# What does a DUF1659 domain protein want from an antibody?

The target is a DUF1659 domain-containing protein from Aneurinibacillus, and the sequence used may be only one domain of it.

Target sequence: MSIVTAPESAQLVLVLQDGVDVKGNPRIKRRKLGPIRAAASSQEVYDTASAIASLQSLSFLRAEQVVQTQIEQG

The binder is an antibody Fv, a heavy-chain and a light-chain variable domain.

Starting design: VH: EVKLVESGGGLVQPGGSRKLSCAASGFTFSSYLMAWVRQAPGKGPEWVAFISLNNVLIYYADTVTGRFTISRENAKNTLYLEMSSLRSEDTAMYYCARKDNDPRIGEPYDYWGQGTSVTVSS VL: DVVMTQTPLSLPVSLGDQASISCRSSQSLLESDGDTQLHWYLQKPGQSPKLLIYKVSNRFSGVPDRFSGSGSGTDFTLKISRVEAEDLGVYFCSQSDLYTATFGGGTKLEIK

Co-folded model of the target and the binder:
């Protein structure tokens, strides 16, 4: 018996700055985008996130990729 | 000059298939998010599908999910829409559209092609 | 989804008249950053839509200053101060998010 991993869904999250708090620290807003191609490289994901972030006025801090992997016995 | 030229439309029977193409010129195609938008006769436009720079992020309208496939070939400056299982309600003018990437302008589709007509008739 | 409703459906005018077109959204379009992604397009007969106004009130490149947009929240207006023959066609309002858009049903500007 072998362990089988199934193709996962991956979510792209934009991490944006929505102003500053009373102490002057960046106030963080996370915008969850839909599923992305799981095999996409980090450069491809970043380029896509950067292009989408440019469509709105909040400052783009970083992209995050959230991956779910299904692990089952085959 | 920004230019988008669609092709591949025509008359097709219900259940049939079509592949539309959109040739882009006058801008750096690989740097722009792209979409297909359709317009039935006498109606407002309806967004159909969205594709990011490198096929990383792809979205479909519920009305076409599972039947249409958006893709692009950046080396050929071409956007595609593969349509299958076509229905009469898919009858429309199909436009490719560029999403503006200037931070000052924001999220509108700034340039649209001339469109290619798809008619699904039994 | 956001529903965009335009009034009137048809707006007959004489050349030189002022024209006013209304657009309403089913929910507020004001975003937390203060932006409002409400846009206007003109579709002349036999042509594809062309962007006129972005973010409520900003004229796109090449758009004459007789076009102006206003509004906030759920209620928006496009005004044409002196209608010219080249302004005839169907006007659409639109809201957008990062990758989709929805459009109104259109307002046809035509000669009386």

Residues are numbered sequentially along each chain shown, not by an antibody scheme. Structures and outcomes alike are computed, not measured: the effect of each sequence change is inferred from how a structure prediction model rates the interface. Whether any of these designs really binds is unknown.

How does the starting design sit? The model does not settle on a trustworthy placement for it, so no contact between its loops and the target can be read with confidence. Each mutant below is built on the incumbent, the best design so far, and replaces it only if it is predicted to be better.

## 1. Heavy-chain L53I

What happens when a leucine in CDR-H2 becomes isoleucine? The mutation keeps the side chain greasy and the same size, but moves its branch closer to the backbone. With the incumbent's placement unsettled, L53 has no contact that can be relied on.

Result: L53I is predicted to be tolerated, with no clear change, and the incumbent stays. The placement remains uncertain, so contacts explain nothing here; the likeness of the two side chains probably does.

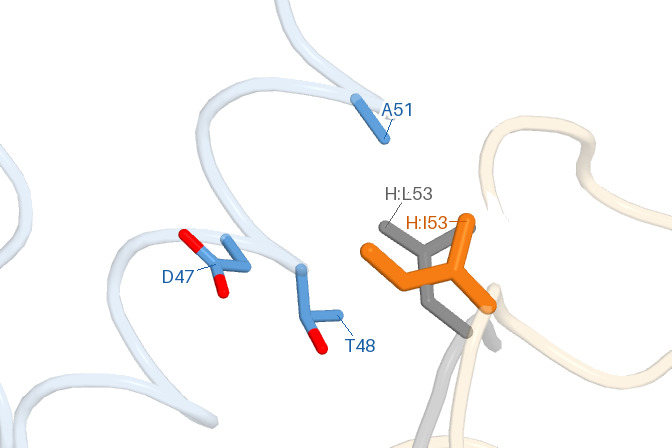
Close-up of heavy-chain L53I, with the old side chain gray, the new one orange and target residues D47, T48 and A51 blue. Throughout, dashed lines are the polar contacts of just the one model drawn; only those that persist from model to model count as bonds in the text.

## 2. Light-chain L98S

Does CDR-L3 need a greasy residue at position 98? The mutation swaps leucine for serine, which is smaller and polar. What L98 touches in the incumbent is not reliably known.

Result: The modelled interaction gets neither clearly stronger nor clearly weaker, and the incumbent is kept. S98 has no dependable contacts either, so the structure gives no reason for the indifference.

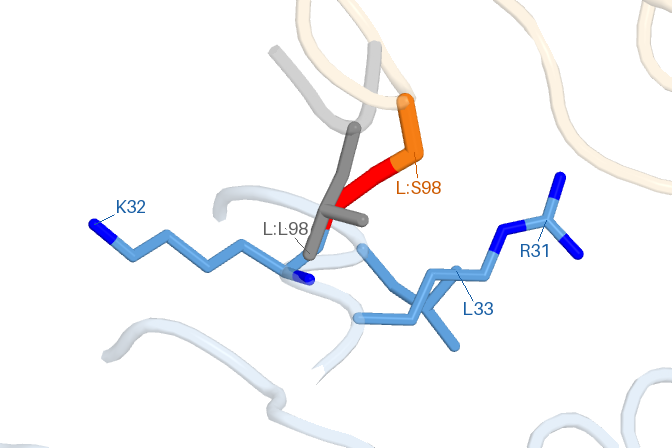
Close-up of light-chain L98S, with the old binder laid onto the new pose, near target residues R31, K32 and L33.

## 3. Heavy-chain L33R

Can CDR-H1 accept a positive charge at position 33? Here leucine gives way to arginine, which is longer and charged. The incumbent's L33 cannot be assigned a partner on the target with any confidence.

Result: Binding is predicted to hold about level, so the mutation is tolerated but not carried forward. R33 is no easier to place than L33 was, and the model offers no contact to account for the outcome.

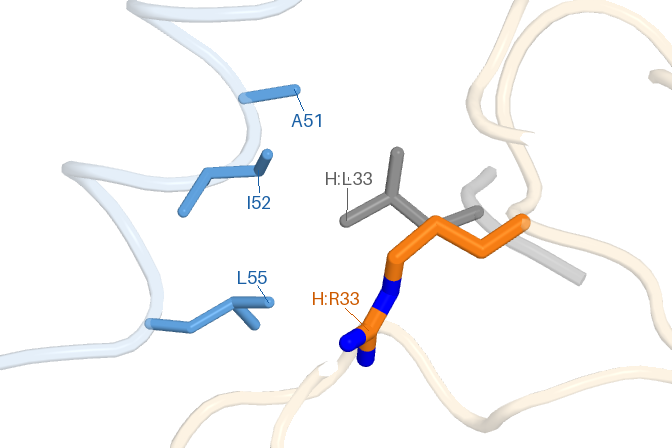
Close-up of heavy-chain L33R near target residues A51, I52 and L55.

## 4. Light-chain L98R

What if light-chain L98 becomes arginine instead of serine? This mutation brings both length and a positive charge to CDR-L3. As before, L98 starts without a contact that can be trusted.

Result: L98R is predicted to be damaging, and the incumbent remains. R98 has no reliable contacts, but the target carries a run of lysines and arginines, so repulsion between like charges is a possible reason.

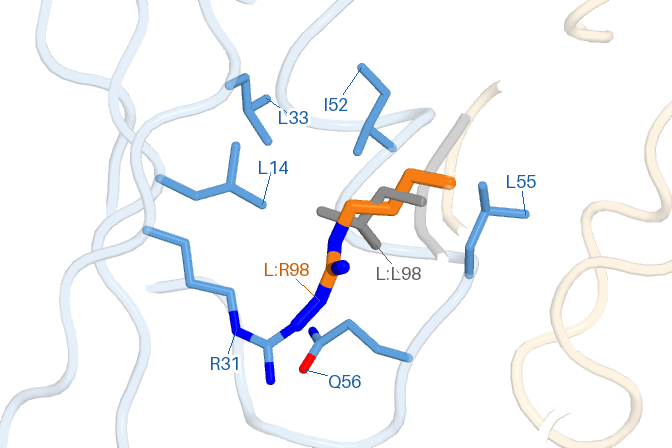
Close-up of light-chain L98R near target residues L14, R31, L33, I52, L55 and Q56.

## 5. Heavy-chain L33N

How does heavy-chain position 33 take a short polar residue? Asparagine replaces leucine, giving up a greasy side chain for an amide. The contacts of L33 are still unresolved in the incumbent.

Result: The mutation is predicted to impair binding and is dropped. N33 cannot be placed confidently. One inference is that asparagine offers too little greasy surface, whereas the arginine tried earlier keeps a long carbon chain beneath its charge.

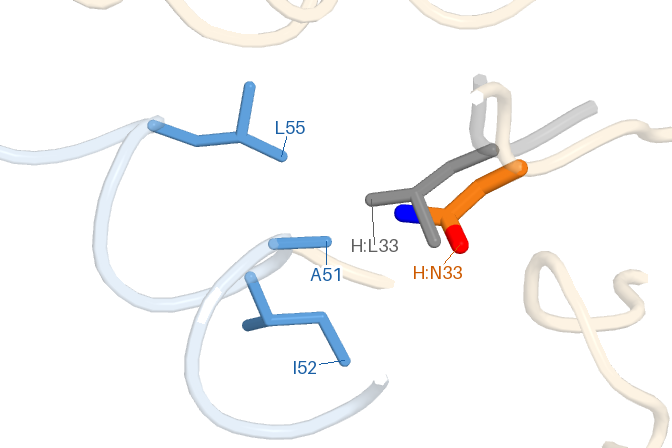
Close-up of heavy-chain L33N near target residues A51, I52 and L55.

## 6. Light-chain L98I

Does the shape of the greasy side chain matter at light-chain position 98? Leucine becomes isoleucine, equal in size and differently branched. The incumbent still shows no firm contact for L98.

Result: No clear change is predicted: L98I is tolerated, and the incumbent stands. I98 has no dependable contacts. The close match in size and character is the likeliest reason.

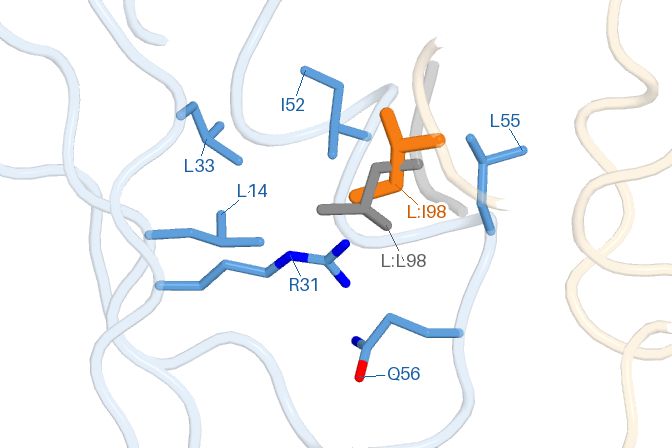
Close-up of light-chain L98I near target residues L14, R31, L33, I52, L55 and Q56.

## 7. Heavy-chain L33M

Would a more flexible greasy residue suit heavy-chain position 33? Methionine is unbranched, but it remains uncharged and largely nonpolar. The leucine it replaces has no contact that can be named safely.

Result: The modelled interaction stays about as strong as before, and L33 is retained in the incumbent. M33 is also without a reliable placement, though its greasy character probably explains why it is tolerated.

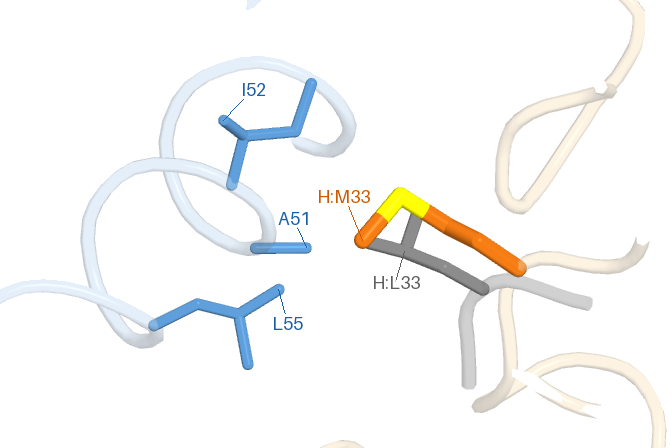
Close-up of heavy-chain L33M near target residues A51, I52 and L55.

## 8. Heavy-chain N101Q

What does one extra carbon do in CDR-H3? Glutamine carries the same amide as asparagine on a longer side chain. N101 has no trustworthy contact in the incumbent.

Result: N101Q is predicted to be advantageous and becomes part of the new incumbent. Contacts can now be read, and Q101 hydrogen-bonds to target S54. The longer reach of glutamine may be what helps.

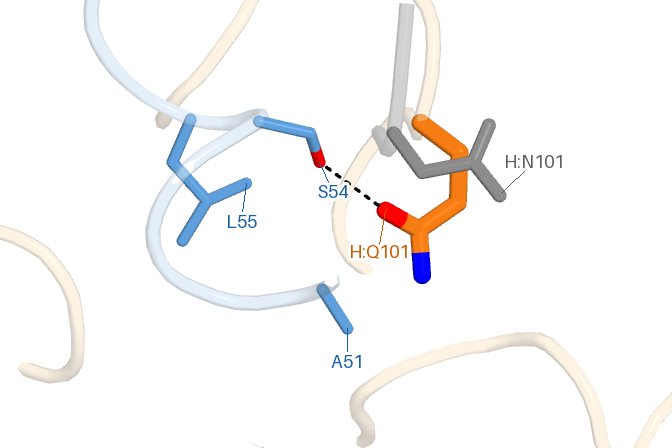
Close-up of heavy-chain N101Q near target residues A51, S54 and L55.

## 9. Light-chain S32G

Is a hydrogen bond at the edge of CDR-L1 worth keeping? In the incumbent, light-chain S32 hydrogen-bonds to target K29. Glycine has no side chain with which to replace it.

Result: The mutation is predicted to be tolerated, leaving binding about the same, and S32 stays. G32 makes no lasting contact with the target, so the lost bond probably contributes little.

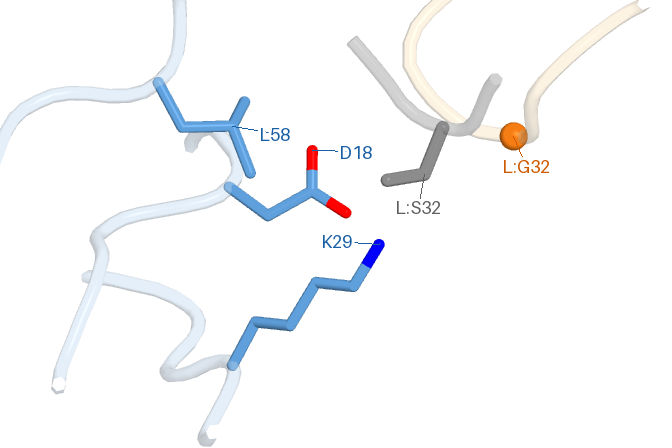
Close-up of light-chain S32G near target residues D18, K29 and L58.

## 10. Light-chain Y99F

Does the hydroxyl of a CDR-L3 tyrosine matter? Light-chain Y99 only grazes target L33 in the incumbent. Phenylalanine keeps the aromatic ring and removes the hydroxyl.

Result: Predicted binding shows no clear shift, so Y99 is kept. F99 rests against target L33 and I52, a fuller greasy contact than before, yet the model gives it no clear benefit.

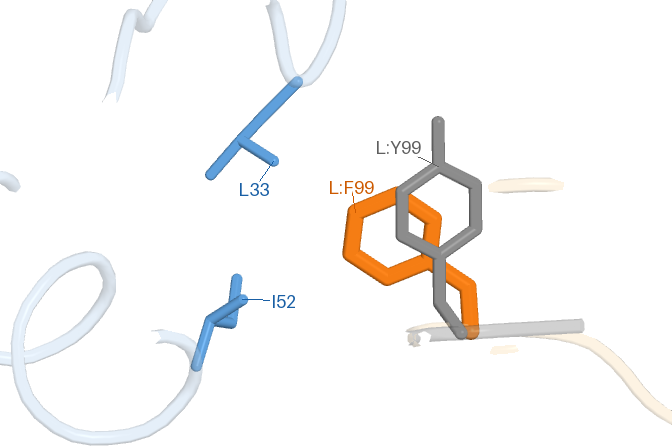
Close-up of light-chain Y99F near target residues L33 and I52.

## 11. Light-chain D97L

Can a greasy residue stand in for a charged one beside target R31? Light-chain D97, in CDR-L3, forms a salt bridge with that arginine. Leucine cannot.

Result: The mutation is predicted to weaken binding, and the incumbent is unchanged. The mutant no longer has a placement firm enough to read contacts from. Loss of the negative charge facing R31 is the likely reason.

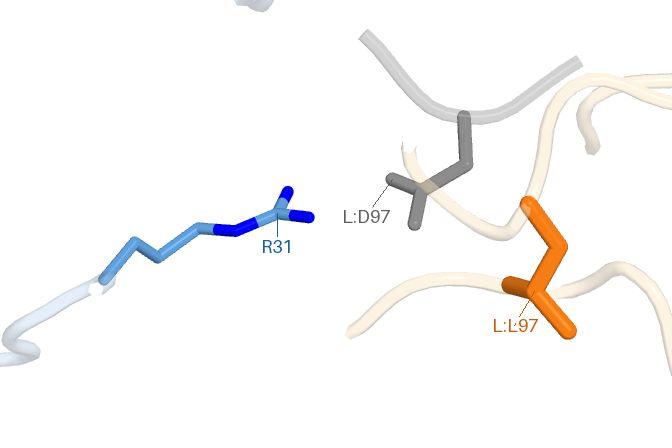
Close-up of light-chain D97L, laid onto the earlier design's pose, near target residue R31.

## 12. Heavy-chain N54W and E107K

What do two simultaneous mutations do, one in CDR-H2 and one in CDR-H3? The incumbent's N54 rests against target E44, and its backbone hydrogen-bonds to R37. E107 lies against target L55. Tryptophan brings a large aromatic ring to the first site; lysine reverses the charge at the second.

Result: Together they are predicted to improve binding, and both are carried forward. W54 still covers E44, while K107 still lies against L55 but now sits near the like-charged R31. Elsewhere, the backbone of heavy-chain L53 bonds to T48, Q101 gains contact with L55, and light-chain Y99 bonds to the backbone of L33; heavy-chain S52 loses its contact with T48. The ring's greater surface may help, but the two mutations are not separated, so neither earns the credit.

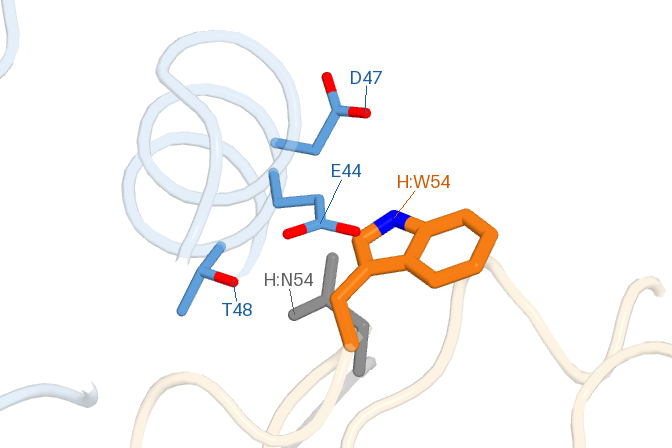
Close-up of heavy-chain N54W near target residues E44, D47 and T48.

## 13. Heavy-chain D102T

Is the negative charge at the tip of CDR-H3 useful? Heavy-chain D102 does no more than brush target S54. Threonine is uncharged but still polar.

Result: The mutation is predicted to be neutral, and D102 remains in the incumbent. T102 brushes S54 just as lightly. With so little contact before or after, the side chain probably matters little here.

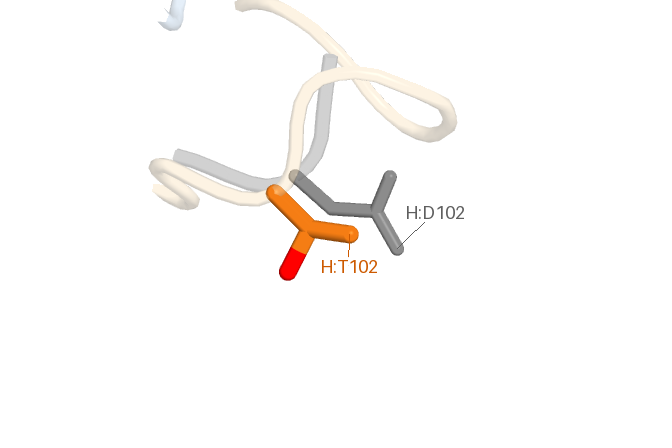
Close-up of heavy-chain D102T, with no target residue close enough to be drawn.

## 14. Heavy-chain P103S

What changes when a proline leaves CDR-H3? Heavy-chain P103 has only marginal contact with target S54. Proline lacks the backbone N–H that serine has, and it is also more rigid.

Result: The modelled interaction gets stronger, and S103 joins the incumbent. The backbone of S103 now hydrogen-bonds with the backbone of S54. Freeing this stretch from proline's constraints is a plausible reason.

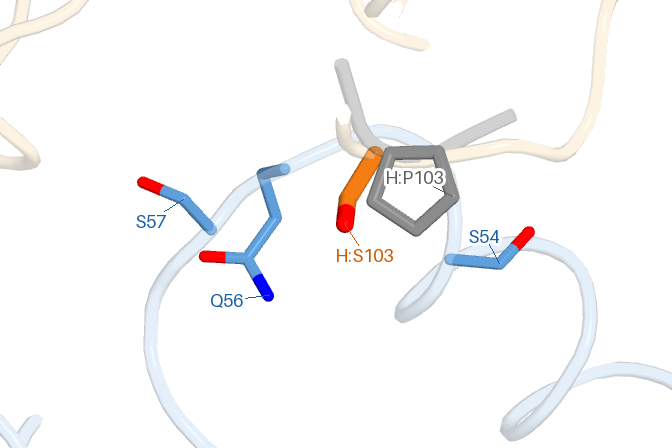
Close-up of heavy-chain P103S near target residues S54, Q56 and S57.

## 15. Heavy-chain S103G and G106T

Can CDR-H3 be more flexible at one position and bulkier at another? The incumbent's S103 shares a backbone-to-backbone hydrogen bond with target S54, while G106 just reaches L55. The paired mutations put glycine at 103 and threonine at 106.

Result: The pair is predicted to be damaging, so neither mutation is kept. G103 has no lasting contact, and T106 meets L55 as slightly as G106 did. The Q101 backbone bond to S54 and the light-chain D33 contact with L58 also disappear, although heavy-chain S52 gains T48 and I105 gains S57. Losing the bonds to S54 may be the cause, but the separate effects are unknown.

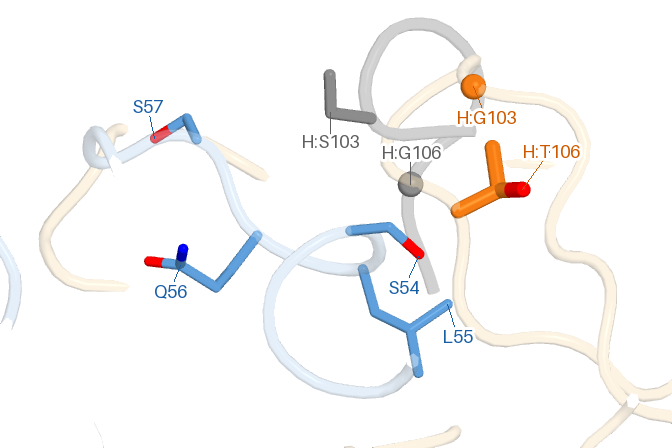
Close-up of heavy-chain S103G and G106T near target residues S54, L55, Q56 and S57.

## 16. Heavy-chain N55E

Does a negative charge help near target R37? Heavy-chain N55, in CDR-H2, is neutral and has only slight contact with that arginine. Glutamate adds the opposite charge.

Result: N55E is predicted to strengthen binding and enters the incumbent. E55 touches R37 no more than N55 did, so the contacts alone do not explain the gain; attraction between opposite charges is a reasonable inference.

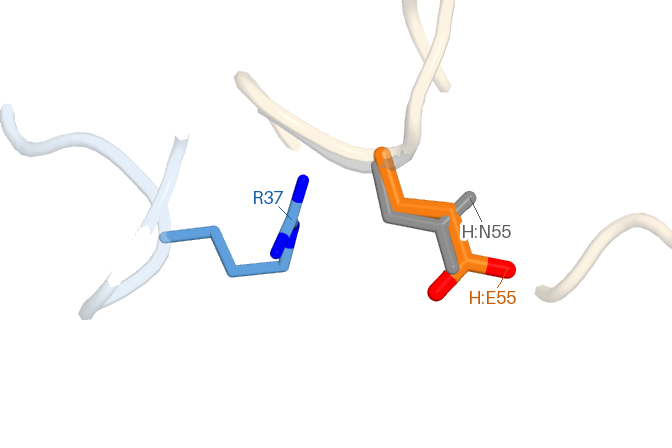
Close-up of heavy-chain N55E near target residue R37.

## Which design comes out best?

The last incumbent is the overall best. It carries heavy-chain N101Q, N54W, E107K, P103S and N55E, and is predicted to be far better than the start, with a confidently modelled interface.

Final design: VH: EVKLVESGGGLVQPGGSRKLSCAASGFTFSSYLMAWVRQAPGKGPEWVAFISLWEVLIYYADTVTGRFTISRENAKNTLYLEMSSLRSEDTAMYYCARKDQDSRIGKPYDYWGQGTSVTVSS VL: DVVMTQTPLSLPVSLGDQASISCRSSQSLLESDGDTQLHWYLQKPGQSPKLLIYKVSNRFSGVPDRFSGSGSGTDFTLKISRVEAEDLGVYFCSQSDLYTATFGGGTKLEIK

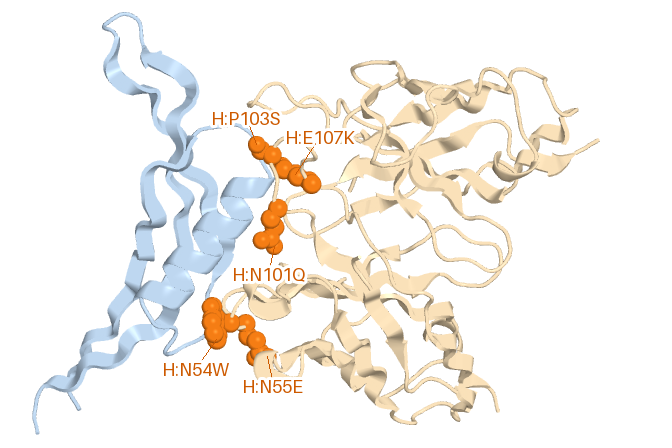
The whole final complex, with the target pale blue, the binder pale orange, and the side chains that differ from the start as orange spheres.

## So what does this target want from a binder?

The predictions favor a greasy center. In the final model, heavy-chain L33 rests against target A51, I52 and L55, with L53, V56 and L57 extending the greasy contact across the neighboring surface. At position 33, methionine and even arginine are tolerated, but asparagine is predicted to be damaging. Light-chain L98 covers R31, I52 and L55; isoleucine and serine are tolerated there, whereas arginine is best avoided.

Around that center, charge should complement the target. Light-chain D97 is worth keeping for its salt bridge with R31, and a negative residue at heavy-chain 55 is favored near R37. Heavy-chain W54 suits the surface by E44, but its benefit was seen only together with E107K. That lysine sits near R31, so it is no proof that positive charge is welcome there.

CDR-H3 should be able to bond with S54. Glutamine at 101 and serine at 103 are favored, while proline at 103 is less so. Glycine at 103 is a risk, though it was tried only alongside G106T. On the light chain, D33 and D35 bond to S57, and Y99 bonds to the backbone of L33. Those contacts look useful, but neither aspartate was varied, and Y99F made no clear difference.